# Nanobody mutations at an acidic site on a cyclic nucleotide-binding domain

A helical glutamate, with aspartates clustered around it, marks the site on the target, a cyclic nucleotide-binding domain-containing protein from Acanthopleuribacteraceae. The binder is a 118-residue nanobody. All structures and binding effects described here come from computation, not from laboratory measurement.

Target sequence: MNTMAQIEIILFLREVKLFQYCSASEILGIAGIAHERVFPADQTIYLPGDPTEFLFCVVEGHIQLEQPDEHGNSESKVLGPHEAFGHREILSGRLRRGTAIAQTETRVLTIDSEDFFDLMANNIEIVKALFRKMLSPT

Starting nanobody: QVQLVESGGGLVQPGGSLRLSCVDSRSILSNYYANWYRQAPGKERELVAALKTRGGASYADSVKGRFTISRDNAKNTVYLQMRDLKPEDTAVYYCNLRERNSITPLPWGQGTQVTVSS

Here is the predicted structure of the unmutated complex.
Amino acid sequence: MNTMAQIEIILFLREVKLFQYCSASEILGIAGIAHERVFPADQTIYLPGDPTEFLFCVVEGHIQLEQPDEHGNSESKVLGPHEAFGHREILSGRLRRGTAIAQTETRVLTIDSEDFFDLMANNIEIVKALFRKMLSPT
Amino acid sequence: QVQLVESGGGLVQPGGSLRLSCVDSRSILSNYYANWYRQAPGKERELVAALKTRGGASYADSVKGRFTISRDNAKNTVYLQMRDLKPEDTAVYYCNLRERNSITPLPWGQGTQVTVSS
Repeated sequence: MNTMAQIEIILFLREVKLFQYCSASEILGIAGIAHERVFPADQTIYLPGDPTEFLFCVVEGHIQLEQPDEHGNSESKVLGPHEAFGHREILSGRLRRGTAIAQTETRVLTIDSEDFFDLMANNIEIVKALFRKMLSPT
Repeated sequence: QVQLVESGGGLVQPGGSLRLSCVDSRSILSNYYANWYRQAPGKERELVAALKTRGGASYADSVKGRFTISRDNAKNTVYLQMRDLKPEDTAVYYCNLRERNSITPLPWGQGTQVTVSS
């Protein structure tokens, strides 16, 4: 996979569902703290009980995510491009509740938890956009 | 070489207390996520406590209410205060540090043995 130019990162982040209510200015801020990472196929990204130090946005490839549903039963889904994961535990201050595994060679953008909170502390509109996304019906 | 040094382990009776320490020679601890792990013989290493750079702490369910993670940035030291120790807490305890926005944590130290036995 080729390294993304900054404009490609910005354009990609505009399509990430988690950030769909962010303005162009807010997307620029997020792009400034995002870093590319590539996971080989079958690599475990995190396990239950792991610390919540990153959130991830899938650029290319697929992530298998297994986590408990509201009844405590294991629920599995596959995430593809433009989907984010790992953000809910960061925002709620919890340890990982599930397993994330790269199903194929997968490129992601990583966003460090504390950098994300710093960005939000300096721009309340990012917080409002996230609340709108996460608290609204799909 | 930069080395994490864990200390404070030992033999203790059930119900007892220990305070583990972790010292980082690099000195700028306030920029690091600090985590304590443990590994019992024949088991995989498991997270015990996690401390974010701004002081938010999270704990494994097995130790909630008994263990407290903290840091003293002036002393460049991360602590794990363990109370009400149980035989199942017997393990080698490891400190793990990751600088903010770095993908790779610092190398593991040698750990400190905690043994809870009558």

Residues are numbered sequentially along each chain, not by an antibody scheme. The target's Glu114 lies near Asp112, Asp115, Asp118 and Glu53, and all three nanobody CDR loops meet this patch. Each mutant is built from, and compared with, the best design so far, called the template.

## 1. Positions 100 and 101

Assessed with lysine in place of Arg100 and aspartate in place of Asn101, both in CDR3, the binder is predicted to underperform the template. Arginine forms salt bridges with the target's Asp115 and Asp118, whereas lysine pairs with Asp112 and Asp115. The new aspartate loses asparagine's hydrogen bonds to the target's His35, Asp112 and Asp115. Its negative charge may be unwelcome here, though neither mutation is isolated.

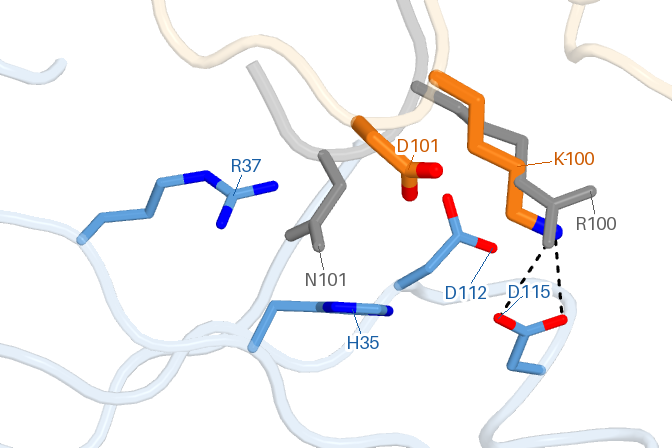
Lysine in place of Arg100 and aspartate in place of Asn101 near target His35, Arg37, Asp112 and Asp115, with the old binder overlaid on the new pose (old side chains gray, new orange, target residues blue). Each close-up shows one of several predicted models, with close polar atoms joined by dashes; the text counts only contacts that most of the models share.

## 2. Positions 52 and 100

For serine in place of Lys52 in CDR2, with lysine in place of Arg100, the predicted verdict is strongly unfavorable. The original Lys52 hydrogen-bonds to the target's Thr52 and Ser113, while the shorter serine engages only Glu114. The binder's Lys100 bridges to the target's Asp115 but not Asp118. Both losses may contribute.

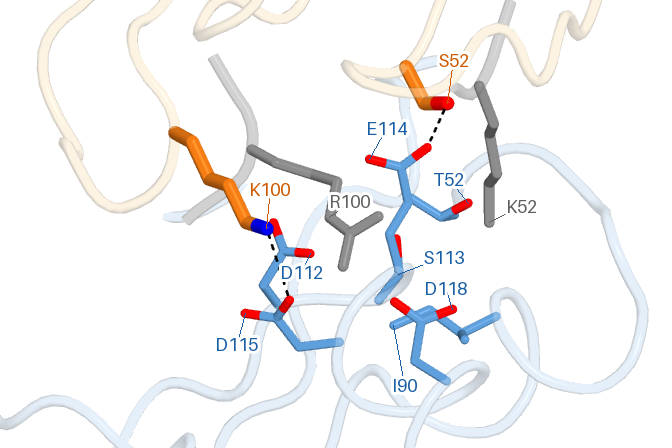
Serine in place of Lys52 and lysine in place of Arg100, with target Thr52, Ser113, Glu114, Asp115 and Asp118.

## 3. Position 52

With isoleucine in place of Lys52, the binder is predicted to fall behind the template. Isoleucine's side chain cannot hydrogen-bond and only grazes the target's Thr52, Gly93 and Ser113. This single mutation suggests that lysine's long reach and charged tip matter.

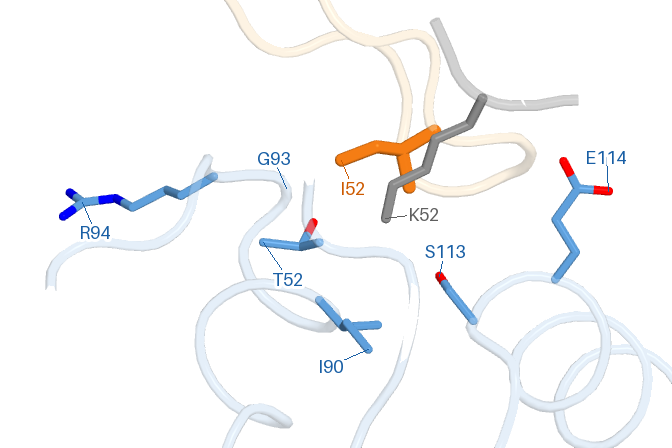
Isoleucine in place of Lys52, with target Thr52, Gly93, Ser113 and Glu114.

## 4. Positions 101 and 102

Aspartate in place of Asn101, together with glutamate in place of Ser102, seems in the model to hurt binding. Asp101 holds no stable contact with the target, and Glu102, like serine, merely brushes the target's Phe54. Asparagine's hydrogen bonds are gone, and CDR3 brings extra negative charge toward an acidic surface, a plausible source of repulsion.

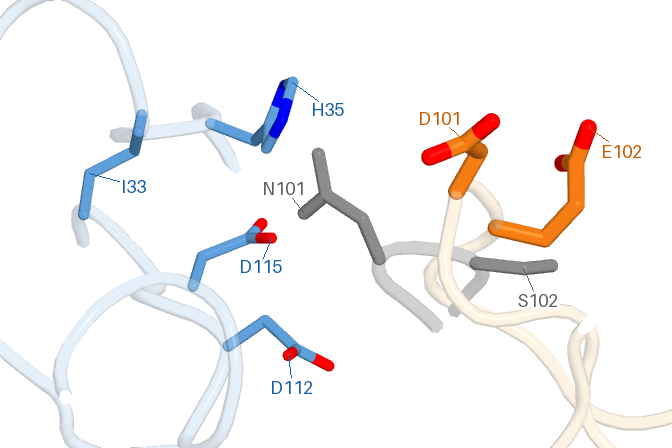
Aspartate in place of Asn101 and glutamate in place of Ser102, with target His35, Asp112 and Asp115.

## 5. Positions 52 and 100

Here glycine in place of Lys52, with lysine in place of Arg100, lowers predicted binding. Glycine has no side chain to reach the target's Thr52 and Ser113, and Lys100 again pairs with the target's Asp112 and Asp115. The contacts do not explain why this pair costs less than the serine version.

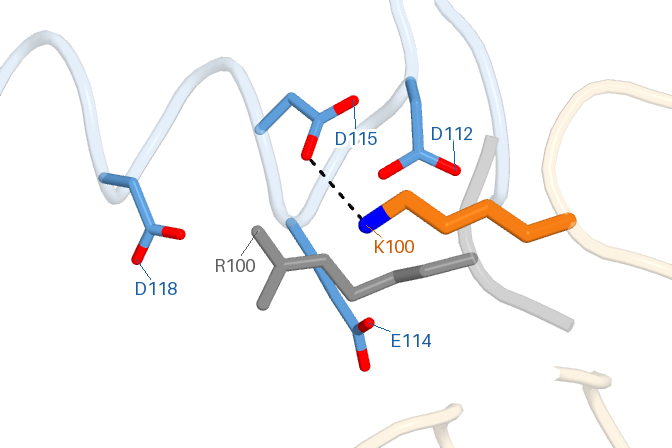
Lysine in place of Arg100, with target Asp112, Glu114, Asp115 and Asp118.

## 6. Positions 33 and 50

Phenylalanine in place of Tyr33 in CDR1, with isoleucine in place of Ala50 in CDR2, amounts to a large downgrade in predicted binding. The complex cannot be modelled reliably. In the template, Tyr33 hydrogen-bonds to the target's Asp112 and Glu114 backbone, and Ala50 sits lightly against the target's Pro51 and Leu95. The missing hydroxyl, the added bulk or both could be responsible.

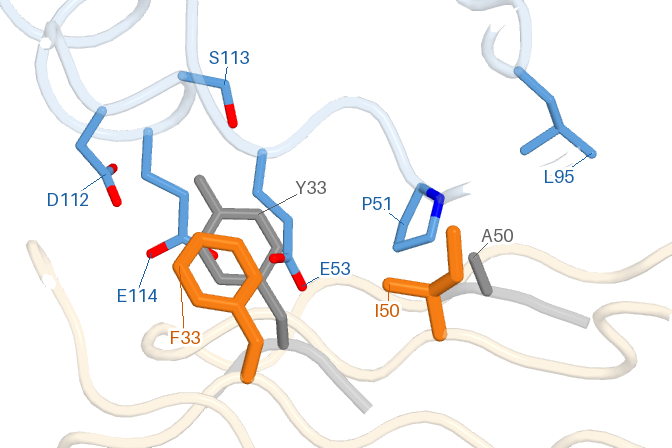
Phenylalanine in place of Tyr33 and isoleucine in place of Ala50, with target Pro51, Leu95, Asp112 and Glu114.

## 7. Position 100

Assessed with tryptophan in place of Arg100, the binder is predicted to do far worse than the template. No trustworthy pose emerges. The bulky, neutral ring cannot reproduce arginine's salt bridges to the target's Asp115 and Asp118, and nothing else is added to compensate.

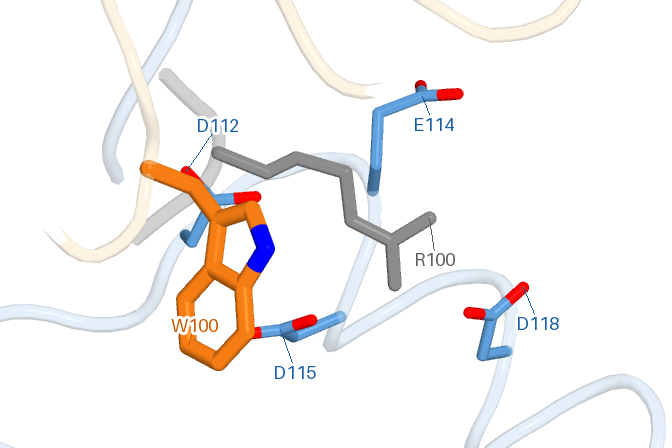
Tryptophan in place of Arg100, overlaid on the template's pose, with target Asp112, Glu114, Asp115 and Asp118.

## 8. Positions 54 and 98

For methionine in place of Arg54 in CDR2 and lysine in place of Arg98 in CDR3, the predicted verdict is neutral. Methionine gives up salt bridges to the target's Glu114 and Asp118 but retains the packing and backbone hydrogen bond with Glu114. Lysine stays paired with the target's Glu53 while losing Asp112, which the binder's Arg100 picks up. That exchange may offset the losses. The template is unchanged.

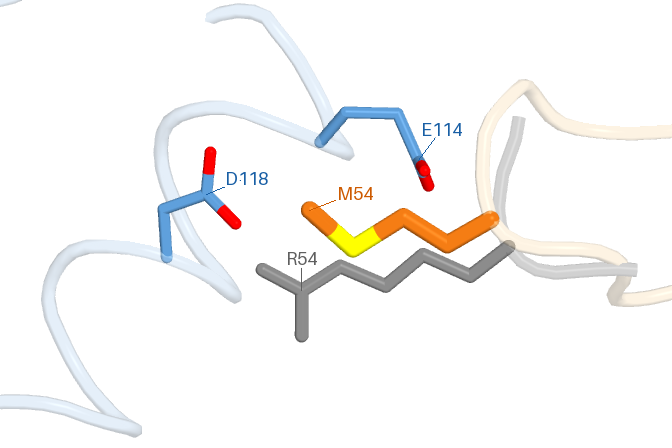
Methionine in place of Arg54, with target Glu114 and Asp118.

## 9. Positions 59 and 100

With glutamate in place of Tyr59 in CDR2 and aspartate in place of Arg100, the binder is predicted to trail the template badly. Its placement becomes uncertain. Tyr59 only skims the target's Leu95, so charge reversal at position 100, facing the target's Asp115 and Asp118, is the more obvious suspect, but it is not tested alone.

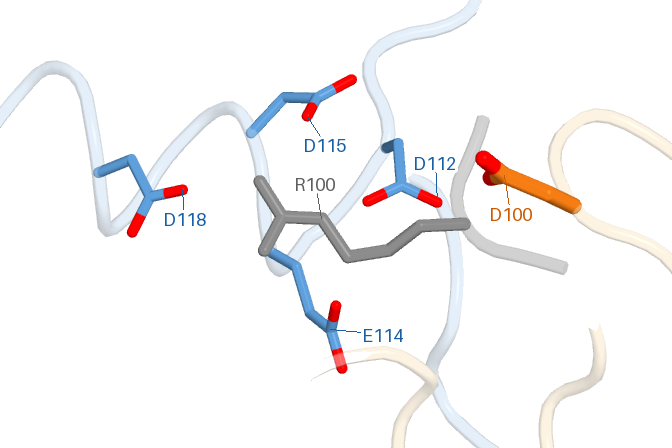
Aspartate in place of Arg100, with target Asp112, Glu114, Asp115 and Asp118.

## 10. Position 98

Glutamate in place of Arg98 appears to hurt predicted binding severely. The model finds no dependable pose. Arginine rests against the target's Phe54 and forms salt bridges with Glu53 and Asp112, so a carboxylate here probably turns attraction into repulsion.

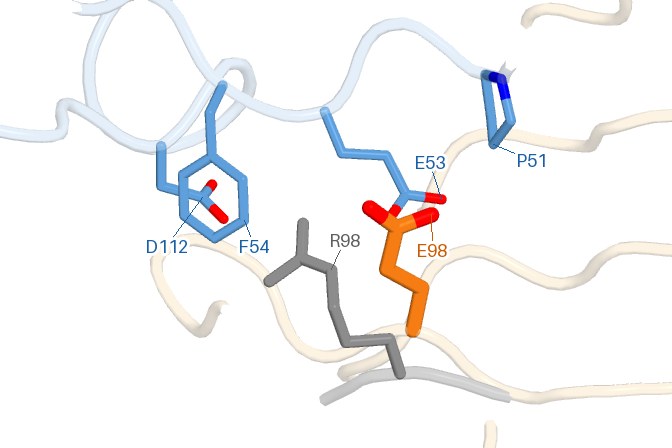
Glutamate in place of Arg98, overlaid on the template's pose, with target Glu53, Phe54 and Asp112.

## 11. Positions 50 and 53

Here glycine in place of Ala50 and asparagine in place of Thr53, both in CDR2, sharply lower predicted binding. Glycine loses alanine's light touch on the target's Pro51 and Leu95. Threonine hydrogen-bonds to and packs against the target's Glu114, whereas asparagine offers only a backbone hydrogen bond. Glycine may also loosen the loop, since the binder's Ser58 stops packing against Leu95.

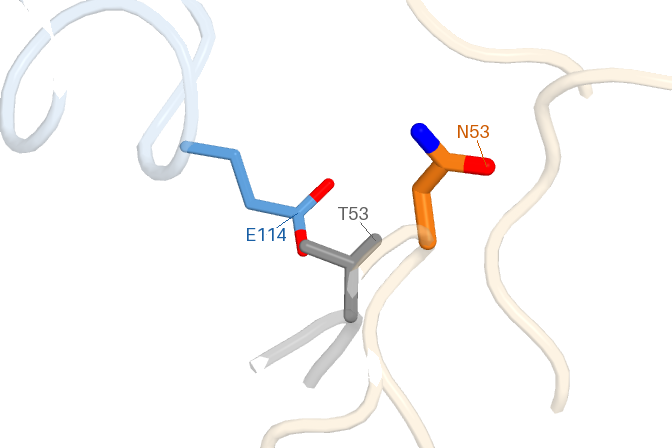
Asparagine in place of Thr53, with target Glu114.

## 12. Positions 53 and 100

Arginine in place of Thr53, with proline in place of Arg100, amounts to an upgrade in predicted binding. Arg53 still lies against the target's Glu114 and adds salt bridges to Asp112 and Asp115. Proline abandons the old arginine's salt bridges and hardly meets the target. CDR2 apparently takes over the job of supplying charge to this patch, and proline may stiffen CDR3, though their effects are not separated. Both mutations enter the template.

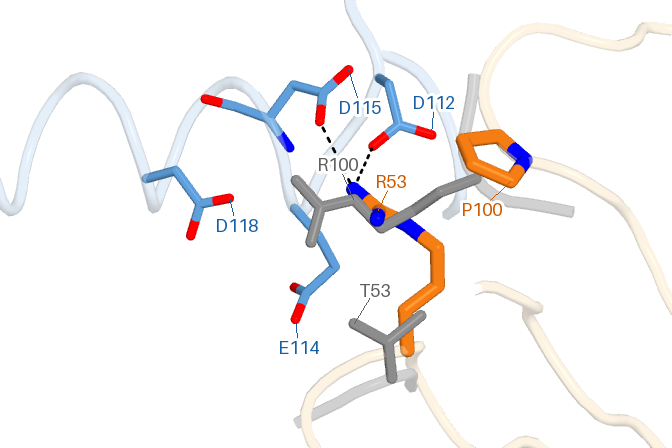
Arginine in place of Thr53 and proline in place of Arg100, with target Asp112, Glu114, Asp115 and Asp118.

## 13. Position 103

Assessed with leucine in place of Ile103 in CDR3, the binder is predicted to outperform the template. Isoleucine packs against the target's Arg37, and leucine also reaches Phe39 and Phe54. Branching farther from the backbone probably fits this aromatic patch better. Leu103 is carried forward.

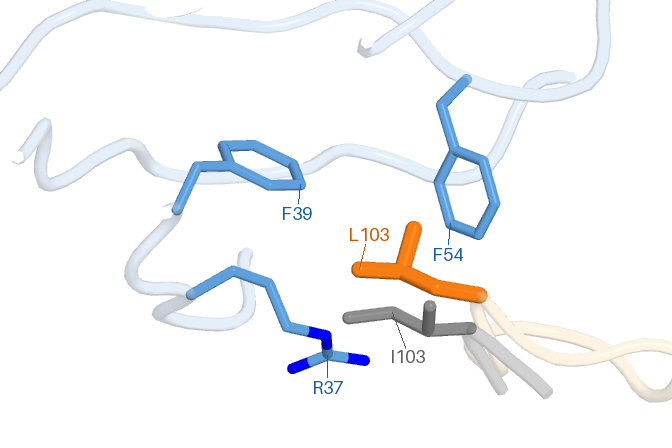
Leucine in place of Ile103, with target Arg37, Phe39 and Phe54.

## 14. Positions 33 and 58

For arginine in place of Tyr33 and aspartate in place of Ser58 in CDR2, the predicted verdict is highly unfavorable. Arginine gains salt bridges to the target's Glu53, Asp112 and Glu114 but loses much of tyrosine's packing. Aspartate drops serine's hydrogen bond to the target's Gly93 backbone, and the binder's Asn35 loses the target's Pro51 and Glu53. The added salt bridges apparently cannot make up for the disturbed fit.

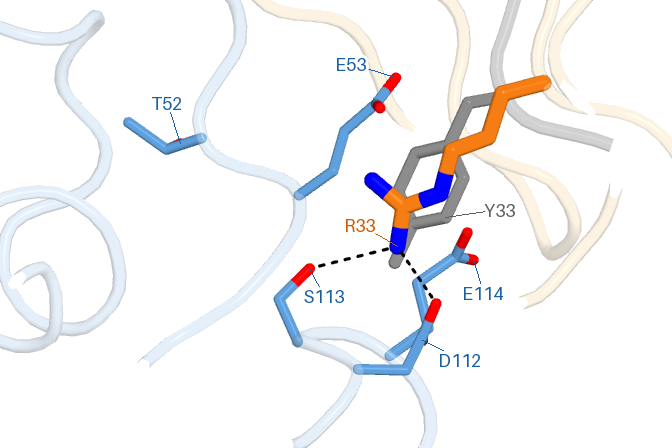
Arginine in place of Tyr33, with target Glu53, Asp112, Ser113 and Glu114.

## 15. Positions 58 and 101

With threonine in place of Ser58 and tyrosine in place of Asn101, the binder is predicted to fall far short of the template. Threonine keeps contact with the target's Leu95 but loses the hydrogen bond to Gly93. Tyrosine still hydrogen-bonds to the target's Asp115, but no longer to His35. These modest changes do not fully explain so large a drop.

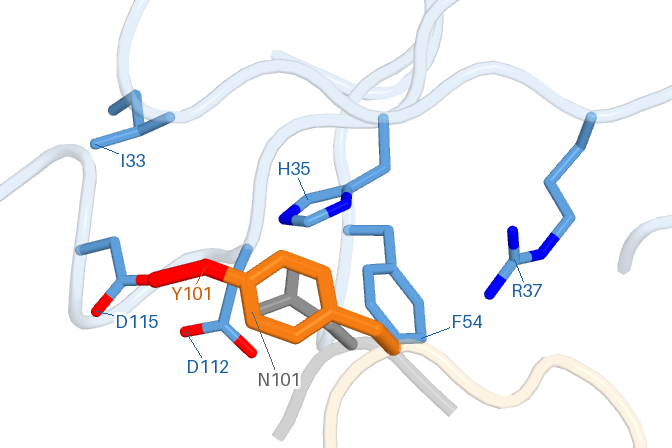
Tyrosine in place of Asn101, with target His35, Arg37, Asp112 and Asp115.

## 16. Position 59

Phenylalanine in place of Tyr59 seems neutral for predicted binding. Either ring only brushes the target's Leu95, so the hydroxyl appears dispensable. The template keeps tyrosine.

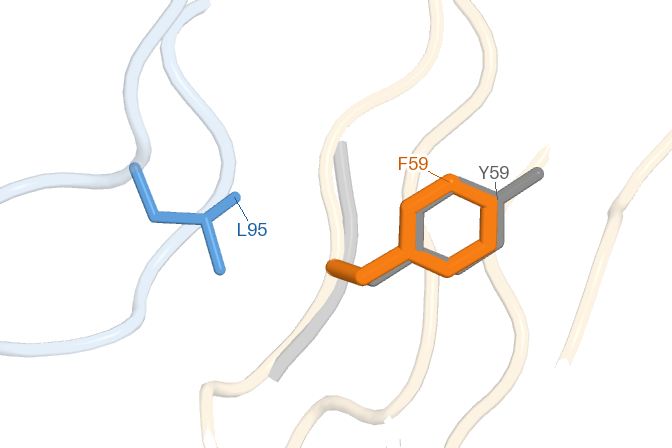
Phenylalanine in place of Tyr59, with target Leu95.

## 17. Positions 53 and 101

Here asparagine in place of Arg53 and serine in place of Asn101 greatly reduce predicted binding. Asn53 loses the salt bridges to the target's Asp112 and Asp115, and Ser101 loses the hydrogen bonds to the target's His35, Arg37 and Asp115. Both replacements are probably too short, and Asn53 also lacks a charge.

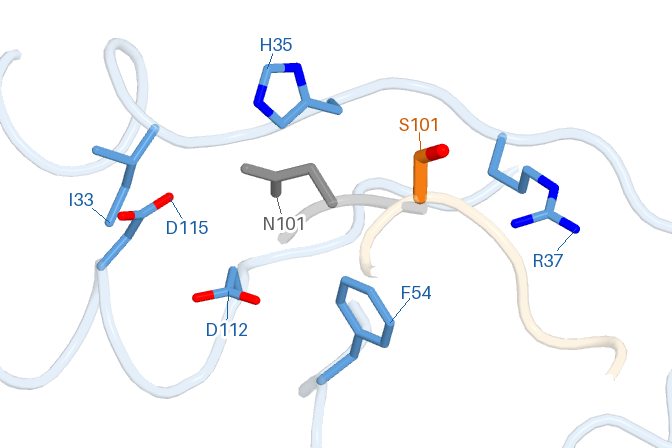
Serine in place of Asn101, with target His35, Arg37, Asp112 and Asp115.

## 18. Position 98

Asparagine in place of Arg98 is a downgrade in predicted binding. A neutral hydrogen bond replaces the salt bridge to the target's Glu53, and packing against Phe54 disappears. Alongside the lysine and glutamate mutants, this suggests a preference for positive charge.

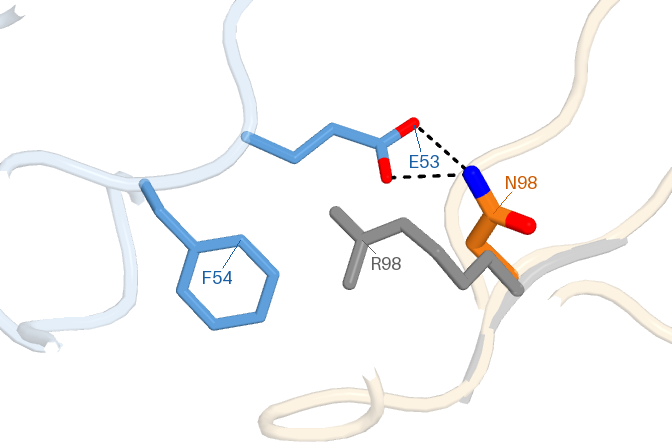
Asparagine in place of Arg98, with target Glu53 and Phe54.

## The final design and what the target favors

The best design is mutant 13, with arginine in place of Thr53, proline in place of Arg100 and leucine in place of Ile103. It is predicted to bind better than the starting nanobody, and its interface is modelled with confidence.

Final nanobody: QVQLVESGGGLVQPGGSLRLSCVDSRSILSNYYANWYRQAPGKERELVAALKRRGGASYADSVKGRFTISRDNAKNTVYLQMRDLKPEDTAVYYCNLREPNSLTPLPWGQGTQVTVSS

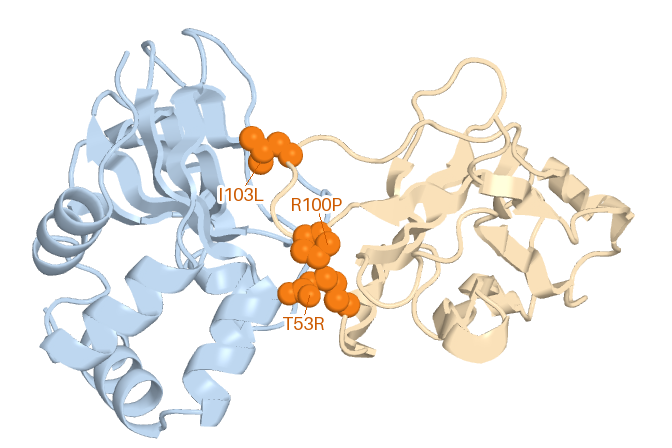
The final complex, with the target pale blue, the binder pale orange and side chains that differ from the start as orange spheres.

The predictions favor long, positively charged side chains at particular binder positions: Lys52 reaching the target's Thr52 and Ser113, Arg53 facing Asp112 and Asp115, and Arg98 paired with Glu53. Lysine at 98 and methionine at 54 are tolerated together. Position 100 can give up its charge to proline when Arg53 is present.

Beside the acidic patch, the predictions favor the binder's Leu103 against the target's Phe39 and Phe54. They also support keeping the binder's hydrogen-bonding Tyr33, Ser58 and Asn101 and its small Ala50, although these are changed only in pairs. They argue against acidic residues in CDR3, tryptophan at 100, short or nonpolar residues at 52, and trading a close fit for extra charge.